# Review of nanobody designs against a UPF0102 protein

The target was UPF0102 protein UX98_C0014G0012, from the Parcubacteria group.

Target sequence: MWWGKDPILPDWNSRKAVGQWGEEVAALYLKNKGYIIVARHWTHRIGELDIVTRGKDGRIIFVEVKTRTSNRFGSPEDAIGPWKQERLRRTANVYMLKNRLQDVPYQIDSVAVIYDYALKQTTIRHLENVINADR

Starting nanobody, numbered sequentially along the chain: QVQLQESGGGLVQPGGSLRLSCAASGSILSNSLVGWYRQAPGKQREPVAISPSASNLKYAEPVKGRFTISRDNAQNKVYLQMNSLKPEDTAVYYCWLLNSVLATLSWGQGTQVTVSS

Structure prediction before any mutation:
Amino acid sequence: MWWGKDPILPDWNSRKAVGQWGEEVAALYLKNKGYIIVARHWTHRIGELDIVTRGKDGRIIFVEVKTRTSNRFGSPEDAIGPWKQERLRRTANVYMLKNRLQDVPYQIDSVAVIYDYALKQTTIRHLENVINADR
Amino acid sequence: QVQLQESGGGLVQPGGSLRLSCAASGSILSNSLVGWYRQAPGKQREPVAISPSASNLKYAEPVKGRFTISRDNAQNKVYLQMNSLKPEDTAVYYCWLLNSVLATLSWGQGTQVTVSS
């Protein structure tokens, strides 16, 4: 089914359900912004990619999805640590090679899907190009 | 801050029709992904229809050919036309809206549809 899970509220007691919810909301958000989703849950021995998209200019955009409740502290808790950054960069490079896209530019974005209990509203924070690919 | 209000539910006989309305606060529909979910008693919410754009409409298999989602940007409303209603369509129907500019997902309080002879 195109939308799969209920994008409004997950079962907060299930980490799997919360993760799936966040990714579904992120996918809806990216589609509504005009991104073309080319892969989800892409897995390789060295790592995983949450959402792979293609922008209007043909650039590949890898999107790391984070889910949380209430964003009282801003971006610092949403930062991707150096270890995760390197794993994402390596995994993205493998994806590009396996798909014969080595001449195509790419970037890595993050999308935080944040449920605010007080407002009973979901907020999406999209940060573009959060990991320098240098390729 | 987007507020949504559903209306148009009620009691209808099998084979009948209803048109649900969802009024959104502000003039936000042109930048929004909209849809409808429903929840029958004792069941999980399930998708009904989604309008990613005016030209790309999607429907859950049980309602295909019977339900039509549409928009009226001038009135800032979303509609669900429900034809050939069946008892299994009995549920609370919720509209929801994802706005790209505000980067928010909101939903309404729901409207009851009961299909019974």

All structures, and all judgments of whether a substitution strengthened, weakened or preserved binding, were computed rather than measured.

Candidate 1. Incorporating Leu33→Met + Trp96→Tyr + Ser106→Tyr was predicted to reduce affinity sharply. In the starting design, Leu33 of CDR1 lay against the target's Leu28 and Asn32, Trp96 of CDR3 covered target Ile8 and Leu28, and Ser106 only grazed target Gln121. The variant could not be placed reliably on the target. Altering both neighbors of Leu28 may have spoiled a hydrophobic fit, but no single substitution could be blamed.

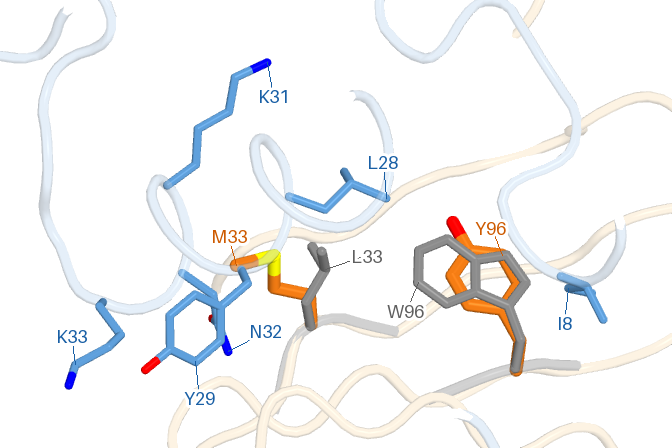
Leu33→Met and Trp96→Tyr laid onto the earlier pose near target Ile8, Leu28 and Asn32, with old side chains gray, new ones orange and target residues blue. Dashes in these pictures mark polar contacts in a single prediction; only those that persist from model to model count as bonds in the text.

Candidate 2. The Leu105→His variant was assessed next, and the predicted verdict was a severely impaired binder. Leu105, in CDR3, packed against target Val25 and Thr122 and paired backbone to backbone with Thr122. With histidine, no dependable binding mode emerged. A rigid, polar ring was probably a poor match for a site that had held an aliphatic chain.

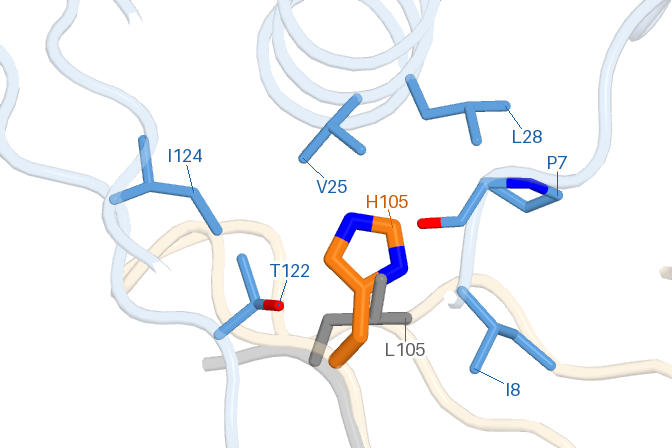
Leu105→His laid onto the earlier pose, with target Val25, Thr122 and Ile124.

Candidate 3. Thr104→Gln was flagged for a large predicted affinity loss. Thr104 rested on target Gln121, between binder residues that hydrogen-bonded to the backbone of a target strand. The glutamine variant's position was uncertain. Beta-branched threonine favors an extended backbone and may have kept that stretch in shape, though its side-chain contact alone did not explain so large a loss.

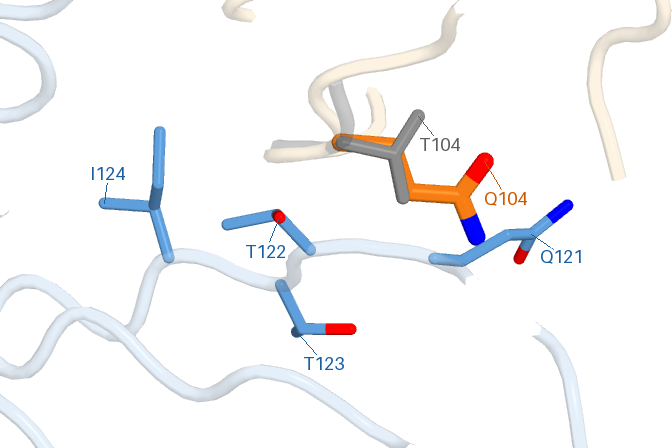
Thr104→Gln beside target Gln121, Thr122 and Thr123.

Candidate 4. Between the starting design and the Leu33→Ile + Pro52→Phe variant, the better predicted binder was the variant, by a wide margin. Ile33 kept the contacts with target Leu28 and Asn32. In CDR2, Pro52 had merely brushed target Trp2, whereas Phe52 packed on target Lys31, whose long aliphatic stem can support an aromatic ring. Binder Trp96 also reached target Pro7, and binder Ser100 added packing and a backbone hydrogen bond to target Asn32. The binder appeared to sit more closely on the helix, though the credit could not be divided between the substitutions. This became the working design.

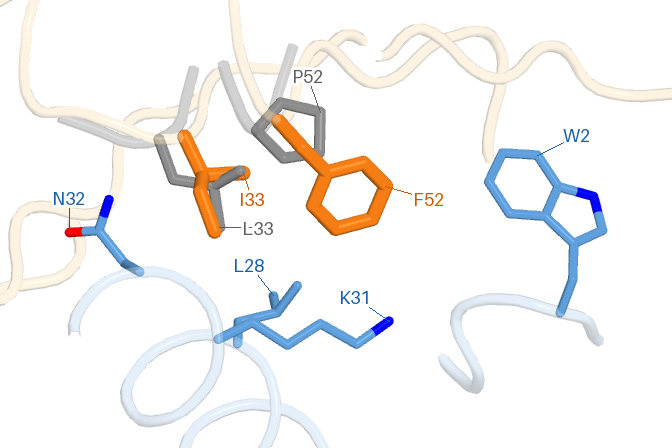
Leu33→Ile and Pro52→Phe with target Trp2, Leu28, Lys31 and Asn32.

Candidate 5. Introducing Tyr59→Arg + Ala103→Ser + Ser106→Val left predicted affinity about the same. Ser103 preserved alanine's packing and backbone pairing with target Ile124, suggesting that another small residue fitted there. Val106 packed on target Gln121, while Arg59, like the tyrosine, only skimmed the target's N-terminal end. Binder Thr104 gained a hydrogen bond to the backbone of target Thr122, but binder Tyr37 lost its bond to the backbone of target Lys5. The substitutions were not kept.

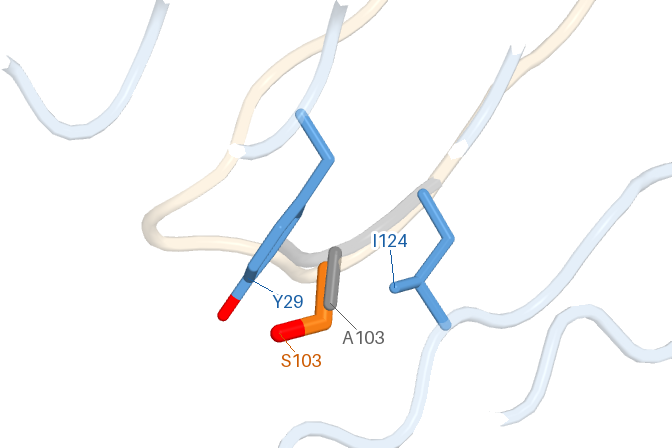
Ala103→Ser near target Tyr29 and Ile124.

Candidate 6. For Ser100→Asp + Ala103→Gly + Thr104→Ala, the computed verdict was a much weaker binder. Ser100 had nestled among target Tyr29, Asn32 and Lys33, hydrogen-bonding to Asn32, while Ala103 and Thr104 lay along the target strand. No credible complex was obtained. Adding a charge at the helix and trimming the strand-pairing side chains could each have contributed.

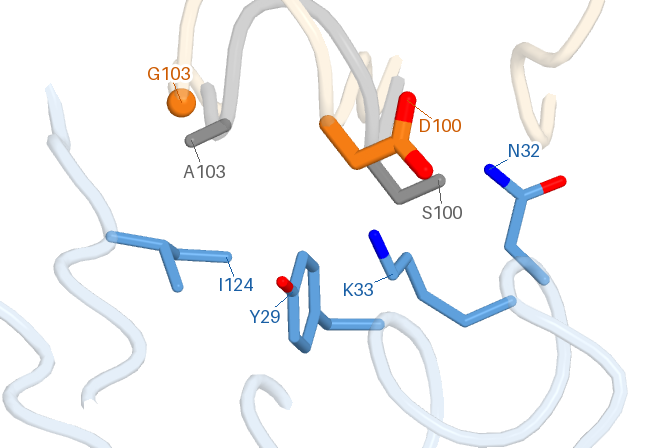
Ser100→Asp and Ala103→Gly with target Tyr29, Asn32, Lys33 and Ile124.

Candidate 7. The flag on Ser32→Gln + Leu105→Tyr was a steep drop in predicted affinity. Binder Ser32 had hardly met target Asn32, whereas Leu105 sat against target Pro7, Val25 and Thr122. The variant found no settled position. Given the histidine result, a bulky ring at 105 was the likelier cause, although it was not tested alone.

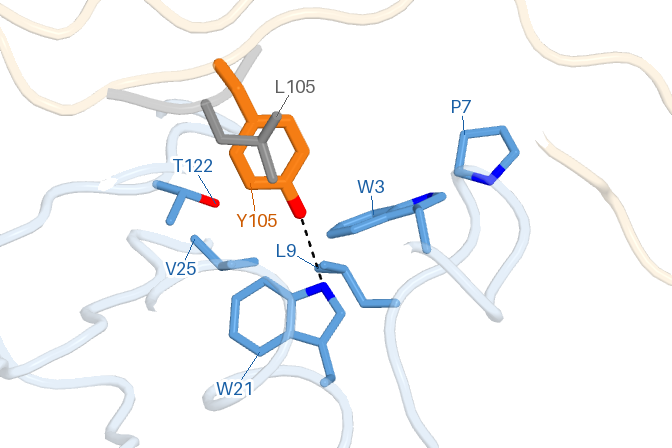
Leu105→Tyr among target Pro7, Trp21, Val25 and Thr122.

Candidate 8. Of the working design and the Ile50→Thr + Tyr59→Met + Leu105→Met variant, neither was clearly the better predicted binder. Met105 retained packing on target Pro7 and Val25 and backbone pairing with Thr122, suggesting that a flexible nonpolar chain could stand in for leucine. Thr50 gave up isoleucine's contacts with target Trp2 and Trp3, and Met59 made no lasting contact. In the binder framework, Arg45 reached target Leu9 and Tyr37 lost its hydrogen bond to target Lys5. The working design was retained.

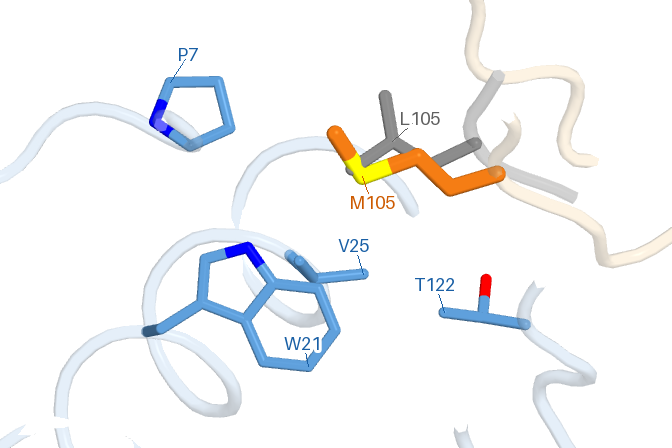
Leu105→Met among target Pro7, Trp21, Val25 and Thr122.

Candidate 9. Incorporating Asn31→Thr + Ala103→Gly was predicted to weaken binding greatly. Binder Asn31 had made a backbone hydrogen bond to target Asn32, and Ala103 had packed and paired with target Ile124. The modelled complex was unreliable. Glycine removes the methyl group and loosens the backbone, which may have undermined the pairing, but Thr31 could also have been responsible.

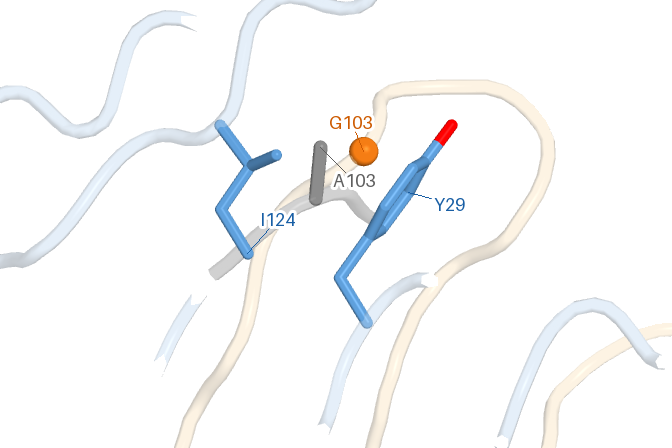
Ala103→Gly near target Tyr29 and Ile124.

Candidate 10. The Leu29→Val variant received a predicted verdict of improved binder. Neither leucine nor valine at this CDR1 position touched the target consistently, so the contacts did not explain the gain. The smaller side chain may have altered how the loop settled. Val29 was carried into the working design.

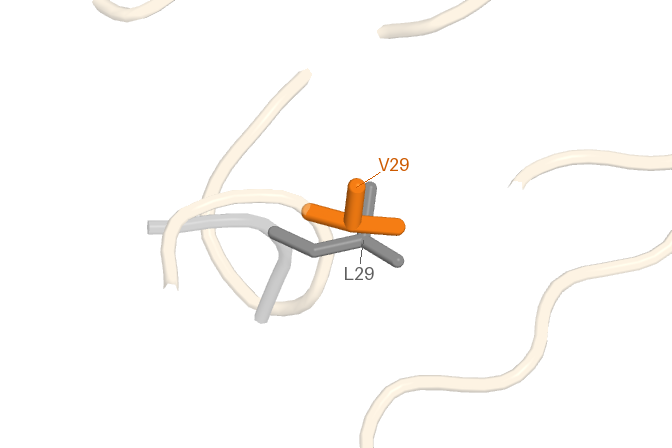
Leu29→Val, with no target residue close enough to be drawn.

Candidate 11. Ile33→Met + Tyr59→Phe + Asn99→Gly drew a flag for a major loss of predicted affinity. Ile33 had packed on target Leu28 and Asn32, Asn99 had only grazed Asn32, and Tyr59 had no stable contact. The variant's placement was unresolved. Methionine at 33 had also appeared in candidate 1, hinting that a branched chain fitted better, but it was never isolated, and Gly99 might have loosened CDR3.

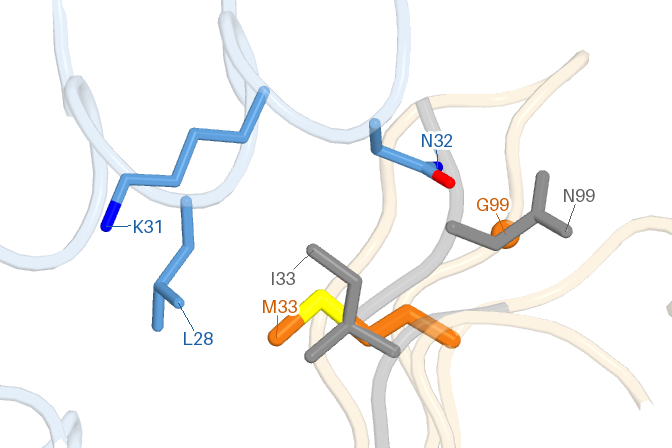
Ile33→Met and Asn99→Gly near target Leu28, Lys31 and Asn32.

Candidate 12. When the working design was compared with Trp96→Tyr + Ala103→His, the working design was by far the better predicted binder. Trp96 had spanned target Pro7 and Leu28, and Ala103 had fitted against target Ile124. No trustworthy arrangement was found for the variant. Tyrosine offers less nonpolar surface than tryptophan and histidine needs more room than alanine, so either could have been at fault.

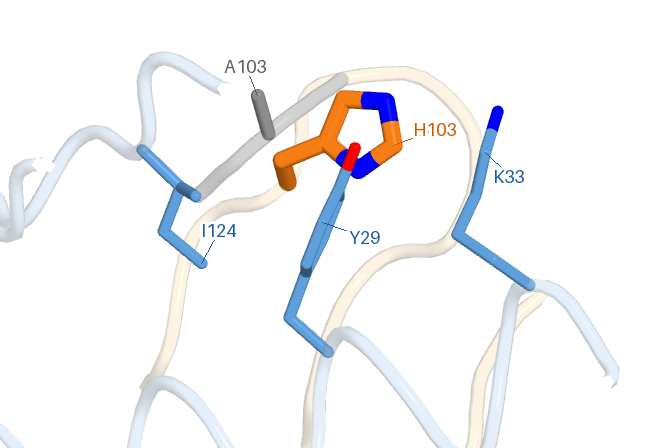
Ala103→His near target Tyr29, Lys33 and Ile124.

Candidate 13. Introducing Asn31→Thr + Ser32→Phe lowered predicted affinity substantially. Both CDR1 residues bordered target Asn32, the first through a backbone hydrogen bond and the second only glancingly. The variant did not dock convincingly. Branching at 31, shared with candidate 9, or bulk at 32 may have displaced the loop.

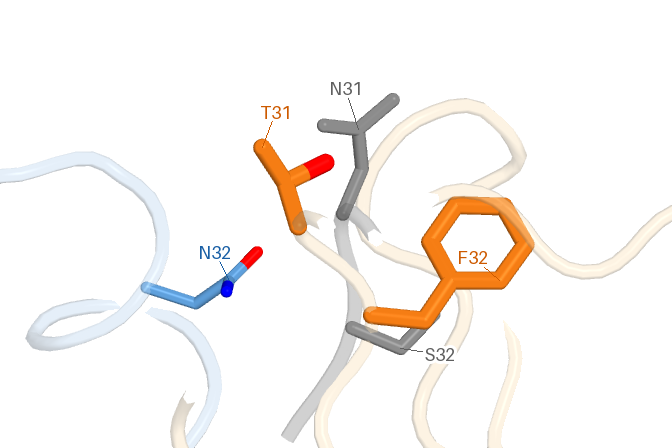
Asn31→Thr and Ser32→Phe beside target Asn32.

Candidate 14. For Ser100→Lys, the predicted verdict was a heavily impaired binder. Serine had hydrogen-bonded to target Asn32 while packing against it and the neighboring Tyr29 and Lys33. Lysine left the binding mode undefined, probably because it was too long for this niche and brought a positive charge close to Lys33. Together with the aspartate in candidate 6, this suggested a preference for a small, neutral residue.

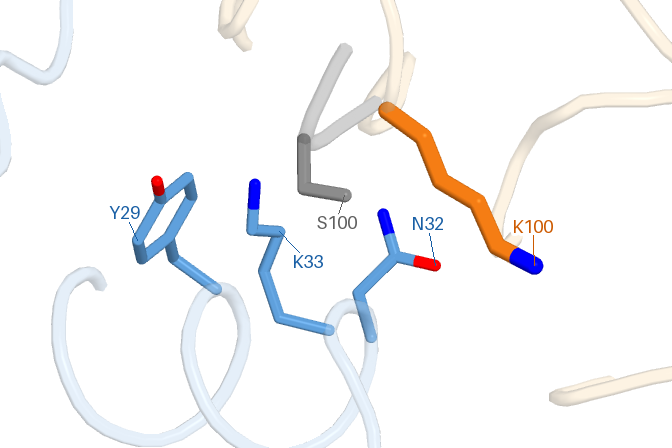
Ser100→Lys among target Tyr29, Asn32 and Lys33.

Candidate 15. Leu105→Val was flagged for a pronounced fall in computed affinity. Leucine had reached target Pro7 and Val25 while its backbone paired with target Thr122. The valine variant could not be positioned with confidence. Since methionine had been tolerated, nonpolar character alone seemed insufficient, and valine was probably too short to fill the site.

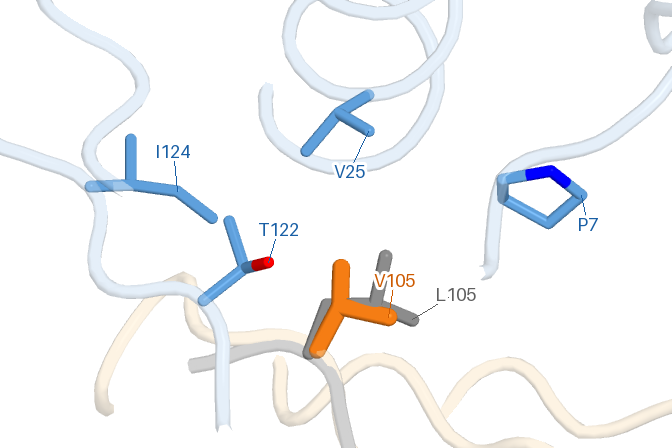
Leu105→Val laid onto the earlier pose, with target Pro7, Val25 and Thr122.

Candidate 16. Of the working design and the Ala103→Tyr variant, the working design was predicted to bind far better. Alanine's close packing and backbone pairing with target Ile124 gave way to an uncertain complex. A large ring probably could not fit while the backbones stayed paired, consistent with the tolerance of serine and the loss seen in the histidine variant.

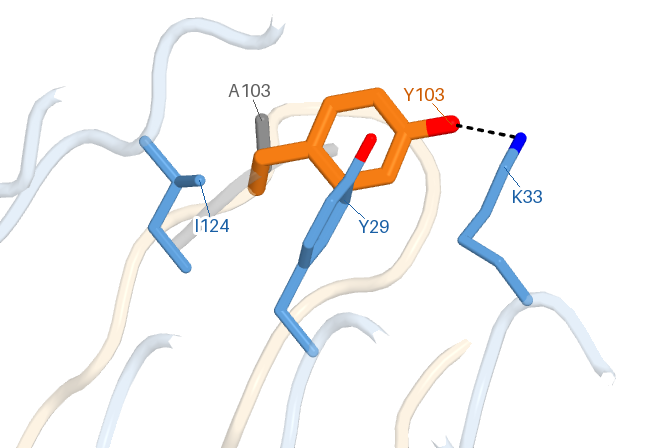
Ala103→Tyr near target Tyr29, Lys33 and Ile124.

Candidate 17. Incorporating Leu98→Phe + Ala103→Pro was predicted to cut affinity severely. Leu98, in CDR3, had packed on Leu28, Tyr29 and Asn32 of the target helix, and Ala103 had paired with target Ile124. No clear binding mode remained. Proline lacks the amide hydrogen used in strand pairing, and phenylalanine may have crowded the helix, but their effects were not separated.

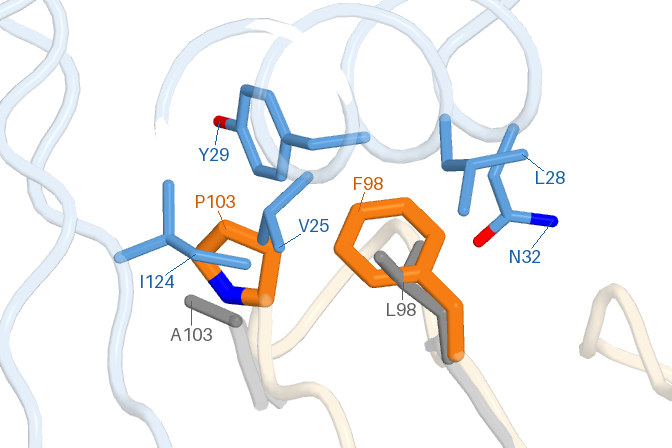
Leu98→Phe and Ala103→Pro laid onto the earlier pose, with target Leu28, Tyr29, Asn32 and Ile124.

Candidate 18. The Asn31→Ser + Ser53→Thr + Val101→Glu variant was judged, by prediction, an improved binder. Ser31 kept the backbone hydrogen bond to target Asn32. Positions 53 in CDR2 and 101 in CDR3 had no persistent target contact before or after, while binder Trp96 regained packing on target Ile8. The effect was probably indirect and could not be assigned to one substitution. All three were kept.

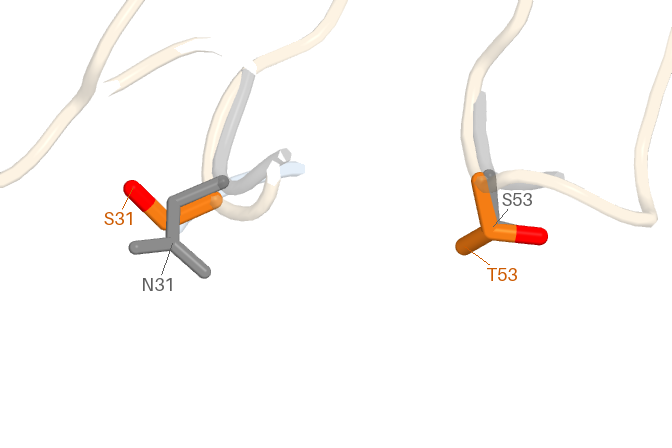
Asn31→Ser and Ser53→Thr, with no target residue close enough to be drawn.

Candidate 18 was the best design overall, with a confidently modelled interface and much better predicted binding than the start. It carried Leu29→Val + Asn31→Ser + Leu33→Ile + Pro52→Phe + Ser53→Thr + Val101→Glu.

Final sequence: QVQLQESGGGLVQPGGSLRLSCAASGSIVSSSIVGWYRQAPGKQREPVAISFTASNLKYAEPVKGRFTISRDNAQNKVYLQMNSLKPEDTAVYYCWLLNSELATLSWGQGTQVTVSS

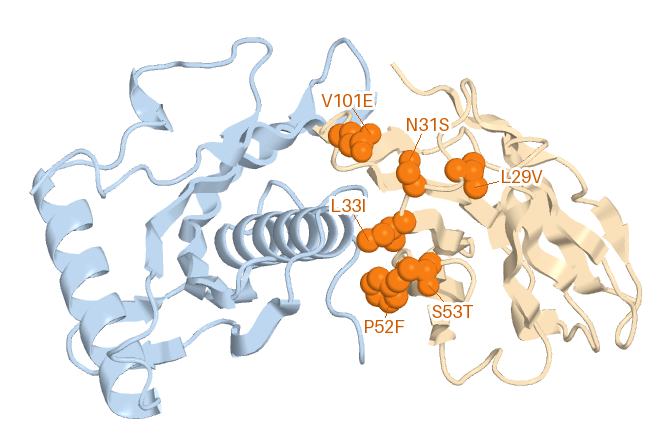
The whole final complex, with the target pale blue, the binder pale orange and side chains that differ from the start as orange spheres.

The predictions favored a binder whose CDR3 paired with the target strand at Thr122 and Ile124. That meant alanine or serine at binder position 103, threonine at 104, and leucine or methionine at 105 to reach target Pro7 and Val25. Against the target helix, they favored Ile33, Trp96 and Leu98 around target Leu28, Phe52 on target Lys31, and hydrogen bonds to target Asn32 from Ser100 and the backbone of Ser31. Framework residues Tyr37, Arg45 and Trp107 held the target's N-terminal loop, including a salt bridge from Arg45 to Asp6, but were never varied.

The clearest substitutions to avoid, each unfavorable alone, were lysine at 100, tyrosine at 103, glutamine at 104, and histidine or valine at 105. Threonine at 31, methionine at 33, tyrosine at 96 and glycine at 103 were suspect only from combinations. Overall, the predictions favored preserving the close CDR3 fit and seeking gains around it, at the edge of the helix contact and at loop positions that did not touch the target.